Our target is a putative enzyme related to lactoylglutathione lyase, from a Methanofollis species.

Target sequence: MPTVTWFEIPAADTGRAKKFYQSLFGWKVRPFPAEFKEDFWMVETGGEVGGDLFRREAPDQQMMIYIDVPSIEAYLQRVVDLGGQVLTGKTEVPGMGFLAVCEDTEKNRFGLWEGAGGSGE

Starting nanobody, numbered sequentially: QVQLQESGGGLVQAGGSLRLSCAASGSTSSIYNYGWYRQAPGKEREFVAGILGGSSTVYADSVKGRFTISRDNDTVYLQMNSLKPEDTAVYYCAANRSHRFLGAFIFDYWGQGTQVTVSS

Here is the predicted structure of the unmutated complex.
């Protein structure tokens, strides 16, 4: 069953956004991973779904979610068949898995995620 | 608008070292991330190393401890030590402008590649 696995929060000022979410929800906003020196921010909610906080690249960027799917290739075809668009095809995120970026019929961007391969069990 | 040119490839014996360079030119001031990929004959292109933002580095498991990525202004280097025949491939430099972590691995600009051949 495809479910939300990750979210992304754009911000004009990531320090201000970090303070906002840490104060409002008690989330933890940390450099990602520890060796990354504030180039990227990971958001930990205390639950199983986390996300990143990033500097806005364009003024109209919005929050988006990533949906965990068993096969990006199969779901990209279905996105197109259902009237959506593929913005970024299957792309490796080293050590973590694969992503794709799509647009639905309402012009909302969303992501697809596929794990880097099963745990073996 | 951005051009990437790799150099430093060649033939080397197993256990040897090579240093690849990638010179970026054109509209480079907003480039945020660089990466190295490689592609062996008959295989898919695979990630080797990335230098994200100002200084954050990421490596494929197969090269950790042997390869080092570094950046000096618009030039990116890949120092390859303890080379193995399995490292034989065309190596590509890549770049993008993304401040999103997941977008940091979606590269918009690619070089033409440089051949690295590691003989046993």
């Amino acid at each position: 069953m495809p479910t939300v696995t990750w979210f992304e929060i754009p911000a004009a000022d990531t320090g201000r956004a970090k303070k906002f979410y840490q104060s409002l929800f008690g989330w933890k906003v940390r450099p990602f991973p520890a060796e990354f020196k504030e180039d990227f921010w990971m958001v930990e909610t205390g639950g199983e779904v986390g996300g990143d906080l990033f500097r806005r690249e364009a003024p109209d960027q919005q929050m988006m979610i990533y949906i965990d799917v068993p096969s990006i290739e199969a779901y990209l075809q279905r996105v197109v068949d259902l009237g959506g668009q593929v913005l970024t095809g299957k792309t490796e995120v080293p050590g973590m898995g694969f992503l794709a970026v799509c647009e639905d019929t309402e012009k909302n961007r969303f992501g697809l995620w596929e794990g880097a391969g099963g745990s073996g069990e | 608008q951005v051009q990437l040119q790799e150099s430093g490839g060649g033939l080397v014996q197993a256990g040897g070292s090579l240093r690849l360079s990638c010179a970026a030119s054109g509209s480079t001031s907003s480039i945020y991330n660089y990466g190295w990929y490689r592609q062996a004959p008959g295989k898919e292109r695979e990630f080797v190393a990335g230098i994200l933002g100002g200084s954050s580095t990421v490596y494929a498991d197969s090269v950790k401890g042997r390869f080092t990525i570094s950046r000096d202004n618009d030039t990116v280097y890949l120092q390859m030590n303890s080379l193995k025949p399995e490292d034989t491939a065309v190596y590509y430099c890549a770049a993008n402008r993304s401040h999103r972590f997941l977008g940091a691995f979606i590269f918009d600009y690619w070089g033409q590649g440089t051949q690295v051949t590691v003989s046993s």

Every structure here is computed, and every effect on binding is inferred from those models rather than measured.

## Position 106

We begin with leucine in place of Ile106, in the binder's CDR3, which is expected to reduce affinity. The isoleucine rests against the target's Thr88 and Leu99, whereas the variant cannot be placed reliably. Both side chains are equally large and hydrophobic, so branching presumably matters here.

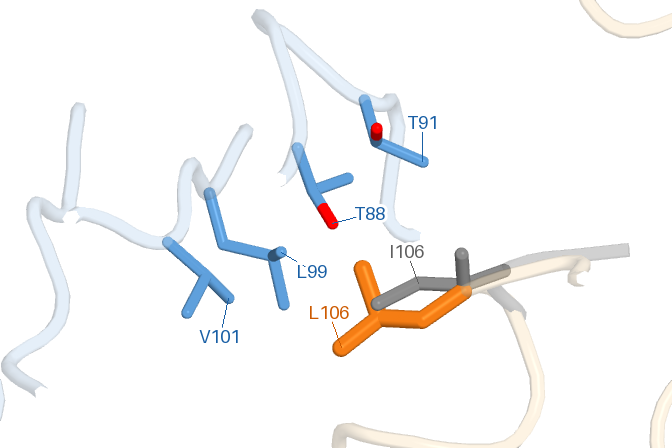
Leucine (orange) in place of Ile106 (gray), with target Thr88, Thr91, Leu99 and Val101 (blue). In every panel, a dashed line is a polar contact in that particular model; the text goes by what most predictions agree on, which may be fewer bonds.

## Positions 55, 100 and 104

Now take histidine in place of Ser55 in CDR2, with tyrosine in place of Arg100 and phenylalanine in place of Ala104 in CDR3. Predicted affinity falls sharply, and no dependable pose emerges. In the parent, our best design so far, Ser55 grazes target Asp39, Arg100 forms a salt bridge with target Glu8, and Ala104 touches target Phe40. Lost charge or added bulk could be responsible.

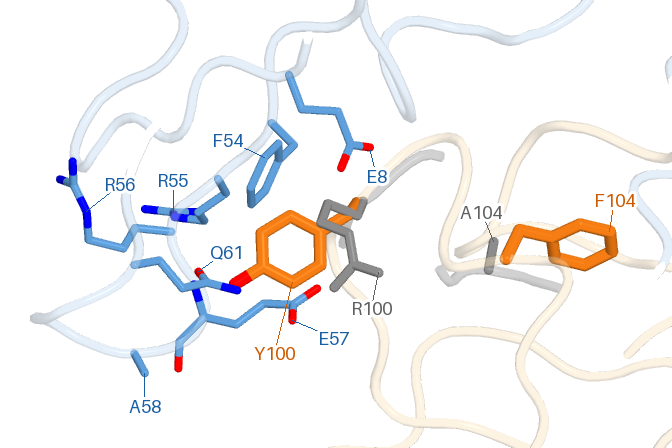
Tyrosine in place of Arg100 and phenylalanine in place of Ala104, laid onto the parent's pose near target Glu8, Phe54 and Arg55.

## Positions 32, 56 and 99

Threonine in place of Tyr32 in CDR1, tryptophan in place of Ser56 in CDR2 and serine in place of His99 in CDR3 are together expected to enhance affinity. Position 32 loses only marginal contacts. Position 56 gives up hydrogen bonds with target Lys37 and Asp39 and now packs on Pro33 as well as Phe36, surfaces that suit an aromatic ring. Where His99 leaned on target Arg55, serine hydrogen-bonds to its backbone. We cannot divide the credit, and all three enter the new parent.

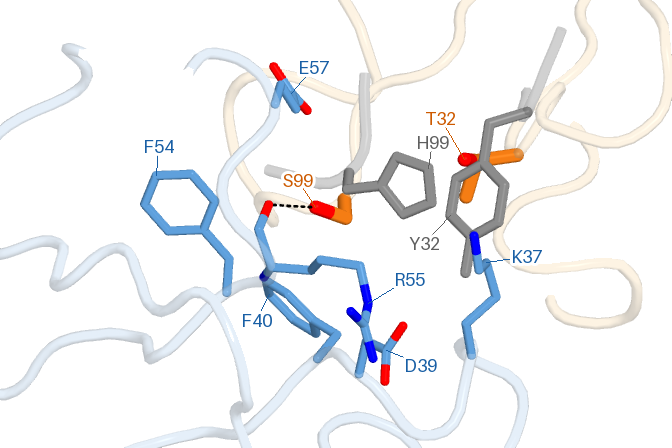
Serine in place of His99 and threonine in place of Tyr32, with target Asp39, Phe40, Arg55 and Glu57.

## Positions 52, 100 and 105

With proline in place of Leu52 in CDR2, asparagine in place of Arg100 and leucine in place of Phe105 in CDR3, we expect greatly reduced affinity. The binding mode becomes uncertain. Leu52 only brushes target Phe36, but proline constrains the backbone. Asparagine cannot keep the salt bridge to target Glu8, and leucine offers no ring to target Val93 and Pro94. Any of these might contribute.

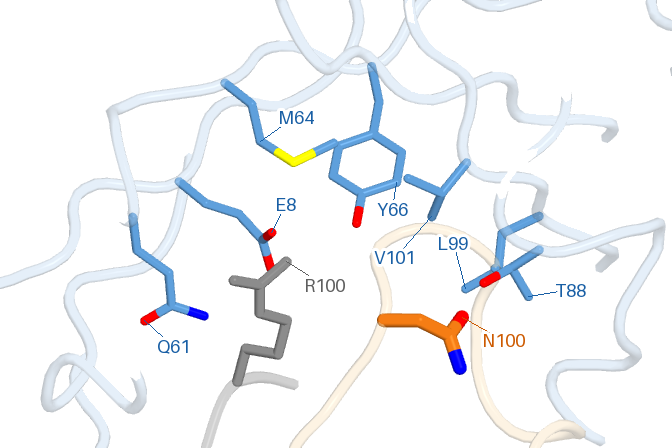
Asparagine in place of Arg100, overlaid on the parent's pose near target Glu8, Gln61 and Met64.

## Positions 99 and 102

This variant has arginine in place of Ser99 and proline in place of Leu102. It is expected to reduce affinity severely, and yields no trustworthy complex. The parent's Leu102, in CDR3, sits against target Trp6, Tyr66 and Trp113. Proline could spoil that packing and bend the loop, although Ser99's hydrogen bond is also at stake.

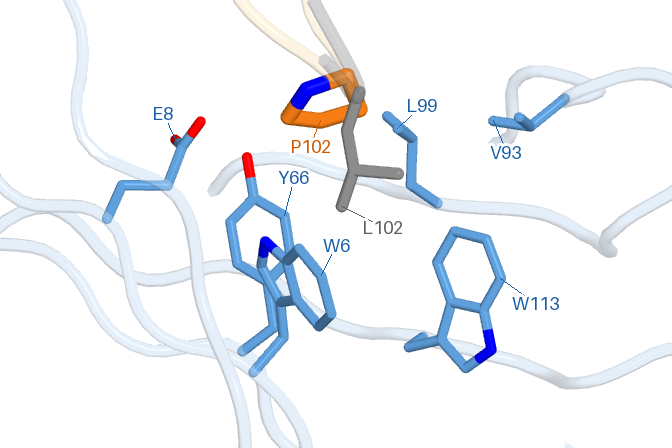
Proline in place of Leu102, with target Trp6, Tyr66 and Trp113.

## Position 98

What about glutamine in place of Ser98, in CDR3? Expected affinity drops steeply, with no reliable pose. The serine hardly reaches target Glu57, so its contacts don't explain this. Perhaps the loop's shape depends on a small residue here.

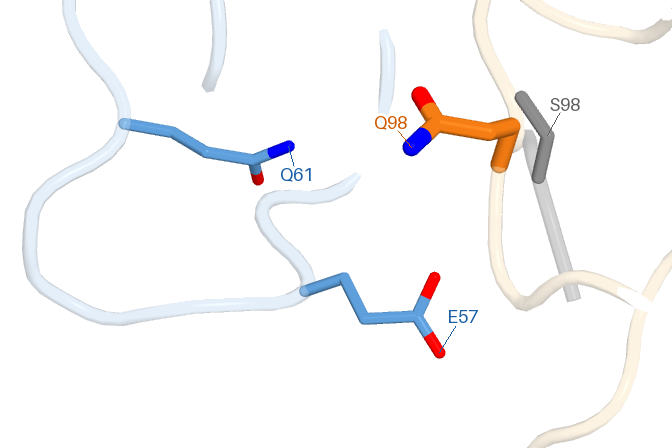
Glutamine in place of Ser98, beside target Glu57 and Gln61.

## Position 103

Glutamine in place of Gly103, also in CDR3, is expected to enhance affinity greatly. Glycine makes no lasting contact, while glutamine's amide hydrogen-bonds to target Tyr66. The binder's Gly54 also gains a backbone hydrogen bond with target Phe36, and Ser99 shifts from target Arg55 to Glu57. The new bond to Tyr66, perhaps with a less flexible loop, plausibly accounts for the gain. This becomes the parent.

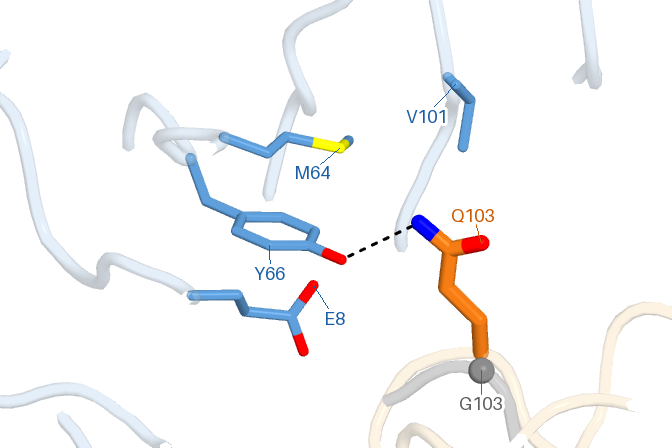
Glutamine in place of Gly103, with target Glu8, Met64, Tyr66 and Val101.

## Position 99

Arginine in place of Ser99, by itself, leaves expected affinity about the same. It keeps the backbone hydrogen bond to target Glu57 and packs on target Arg55, bringing positive charges together. The binder's Phe101 gains contacts while CDR2 lets go of target Phe36. These effects may cancel, and the parent stays.

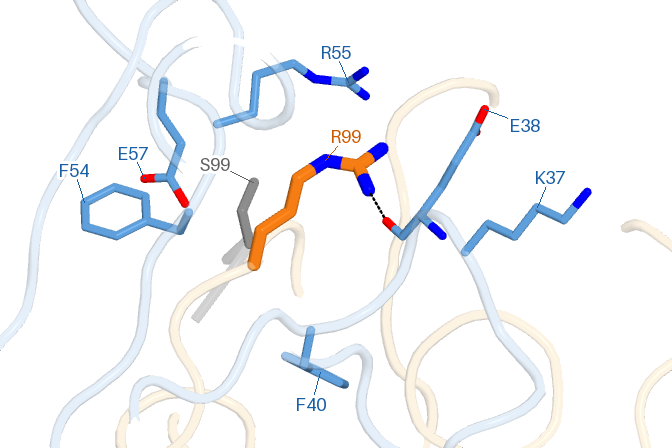
Arginine in place of Ser99, with target Phe54, Arg55 and Glu57.

## Positions 101 and 103

Next come glutamine in place of Phe101 and isoleucine in place of Gln103. A large loss of affinity is predicted, and the variant finds no convincing fit. The parent's Phe101, in CDR3, nestles among target Phe32, Phe36, Phe40 and Met96, a poor setting for an amide. Isoleucine, meanwhile, cannot hydrogen-bond to target Tyr66. Either mismatch could matter.

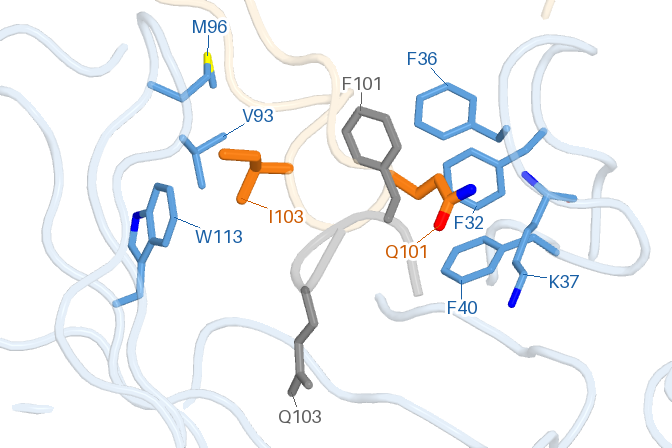
Glutamine in place of Phe101 and isoleucine in place of Gln103, with target Phe32, Phe36, Phe40 and Met96.

## Positions 55 and 99

For aspartate in place of Ser55 and arginine in place of Ser99, predicted affinity is essentially unchanged. Position 55 exchanges a backbone hydrogen bond with target Glu35 for a salt bridge with Lys37. Arginine again lies against target Arg55, and CDR2 again releases target Phe36. The added charge pair brings no evident benefit, so we keep the parent.

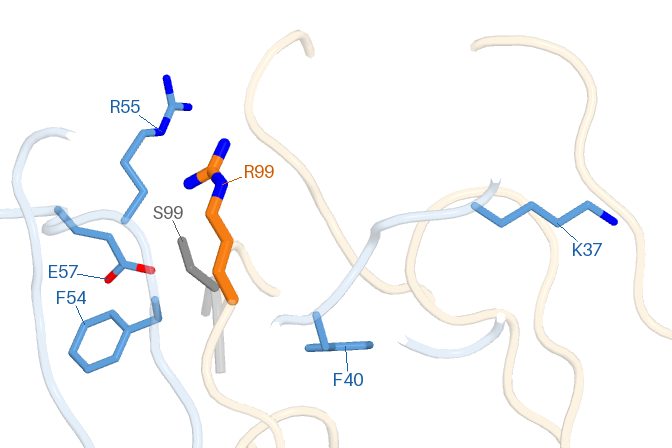
Arginine in place of Ser99, near target Lys37, Arg55 and Glu57.

## Position 105

Tryptophan in place of Phe105 makes little difference to expected affinity. Both rings pack on target Val93 and Pro94, suggesting that this patch accepts either aromatic. The parent is unchanged.

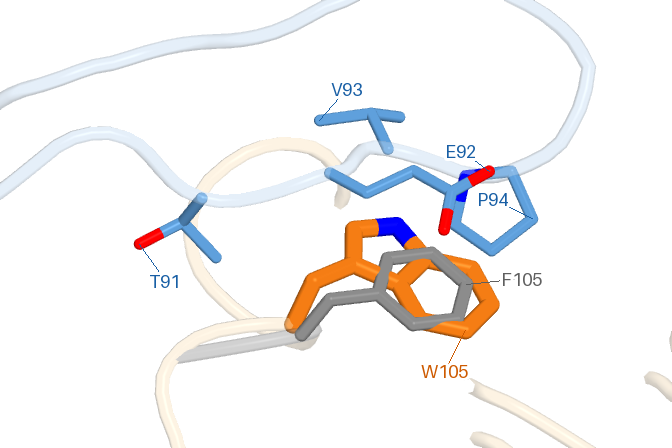
Tryptophan in place of Phe105, with target Glu92, Val93 and Pro94.

## Positions 99 and 105

Combine arginine in place of Ser99 with tryptophan in place of Phe105, and the variant is expected to enhance affinity. Each makes the same contacts as it did alone. In CDR2, Leu52 and Trp56 move from target Phe36 to Phe40, and Gly54 hydrogen-bonds to target Asp39. That rearrangement may help, though the contacts don't clearly explain why two neutral replacements gain together. Both are carried forward.

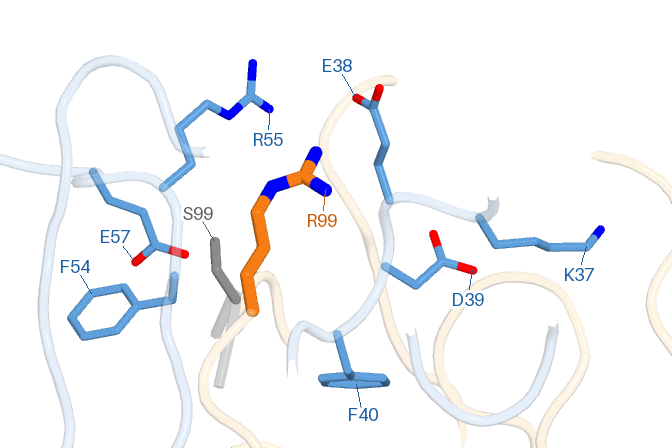
Arginine in place of Ser99, with target Asp39, Phe40, Arg55 and Glu57.

## Position 105 again

Glutamine in place of Trp105 is expected to reduce affinity drastically. The tryptophan covers target Val93 and Pro94, and without it the prediction settles on no credible pose. Since phenylalanine also serves here, we infer that this patch needs a broad nonpolar face.

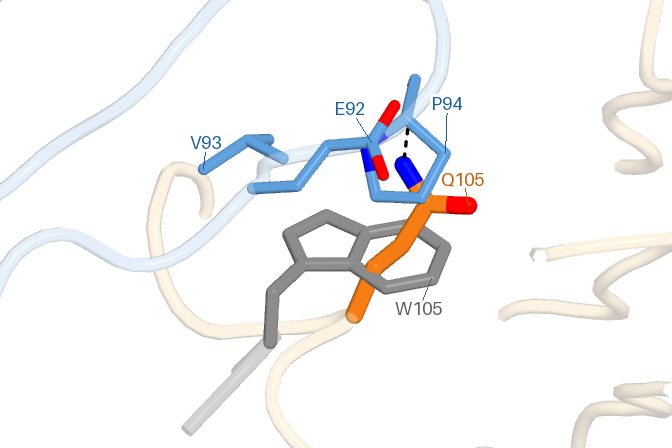
Glutamine in place of Trp105, beside target Glu92, Val93 and Pro94.

## Positions 55, 97 and 99

Here we have valine in place of Ser55, serine in place of Arg97 in CDR3 and lysine in place of Arg99. Affinity is expected to decline. Valine packs on target Glu35 and Phe36, position 97 loses a faint contact with target Glu57, and lysine leaves target Arg55 for a salt bridge with Asp39. That looks attractive, but CDR2 loses its hold on target Asp39 and Phe40, which may outweigh it. No single replacement can be blamed.

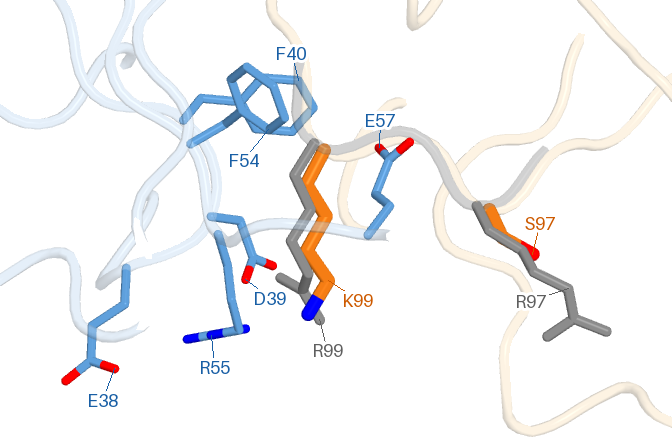
Lysine in place of Arg99 and serine in place of Arg97, with target Asp39, Phe40, Arg55 and Glu57.

## Position 100

Tyrosine in place of Arg100, on its own, is expected to reduce affinity greatly. The ring still packs on target Glu8 and Phe54, adds Gln61 and Met64, and hydrogen-bonds to the backbone of Gln62. But the salt bridge with Glu8 is gone, and CDR2's contacts shift. Extra packing apparently cannot substitute for the charge, consistent with both earlier variants lacking this arginine.

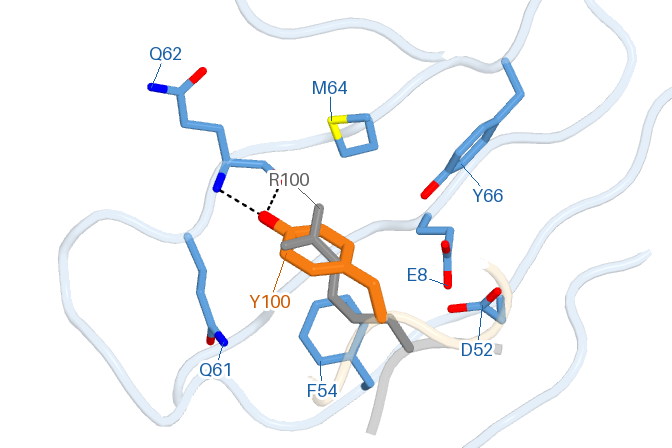
Tyrosine in place of Arg100, with target Glu8, Phe54, Gln61, Gln62 and Met64.

## The design and its target

The best design overall is the parent that combines Arg99 and Trp105 with the earlier Thr32, Trp56 and Gln103. Its modelled interface is confident, and its predicted affinity is far above that of the starting nanobody.

Final sequence: QVQLQESGGGLVQAGGSLRLSCAASGSTSSITNYGWYRQAPGKEREFVAGILGGSWTVYADSVKGRFTISRDNDTVYLQMNSLKPEDTAVYYCAANRSRRFLQAWIFDYWGQGTQVTVSS

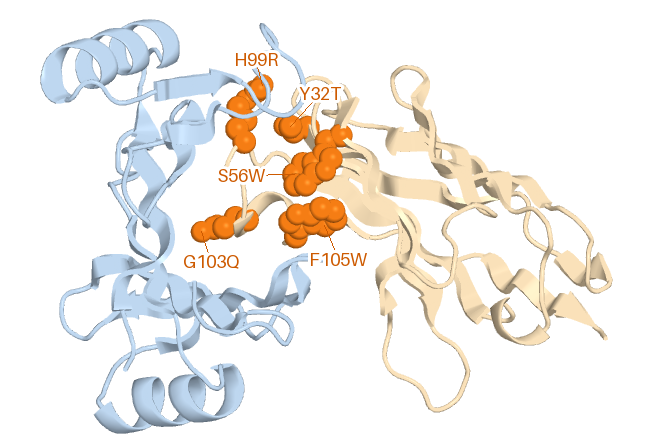
The final complex, with the target pale blue, the binder pale orange and side chains that differ from the start as orange spheres.

So what does this target want? The predictions favor an interface carried mainly by CDR3, with arginine at 100 for target Glu8, glutamine at 103 for target Tyr66, an aromatic at 105 for target Val93 and Pro94, and isoleucine at 106 for target Thr88 and Leu99. Tryptophan at 105 and arginine at 99 are favored as a pair.

The models also place the binder's Phe101 and Leu102 against the target's aromatic and methionine side chains, and its Trp56 against target Phe32, Pro33 and Phe40. Hydrophobic residues seem appropriate at all three, though none was changed alone.

The predictions argue against an uncharged residue at 100, glutamine at 98 or 105, and leucine at 106. Less certainly, they disfavor proline at 52 or 102 and a polar side chain at 101. New salt bridges from CDR2 or position 99 to target Lys37 or Asp39 come with no predicted gain, so the core CDR3 contacts deserve priority.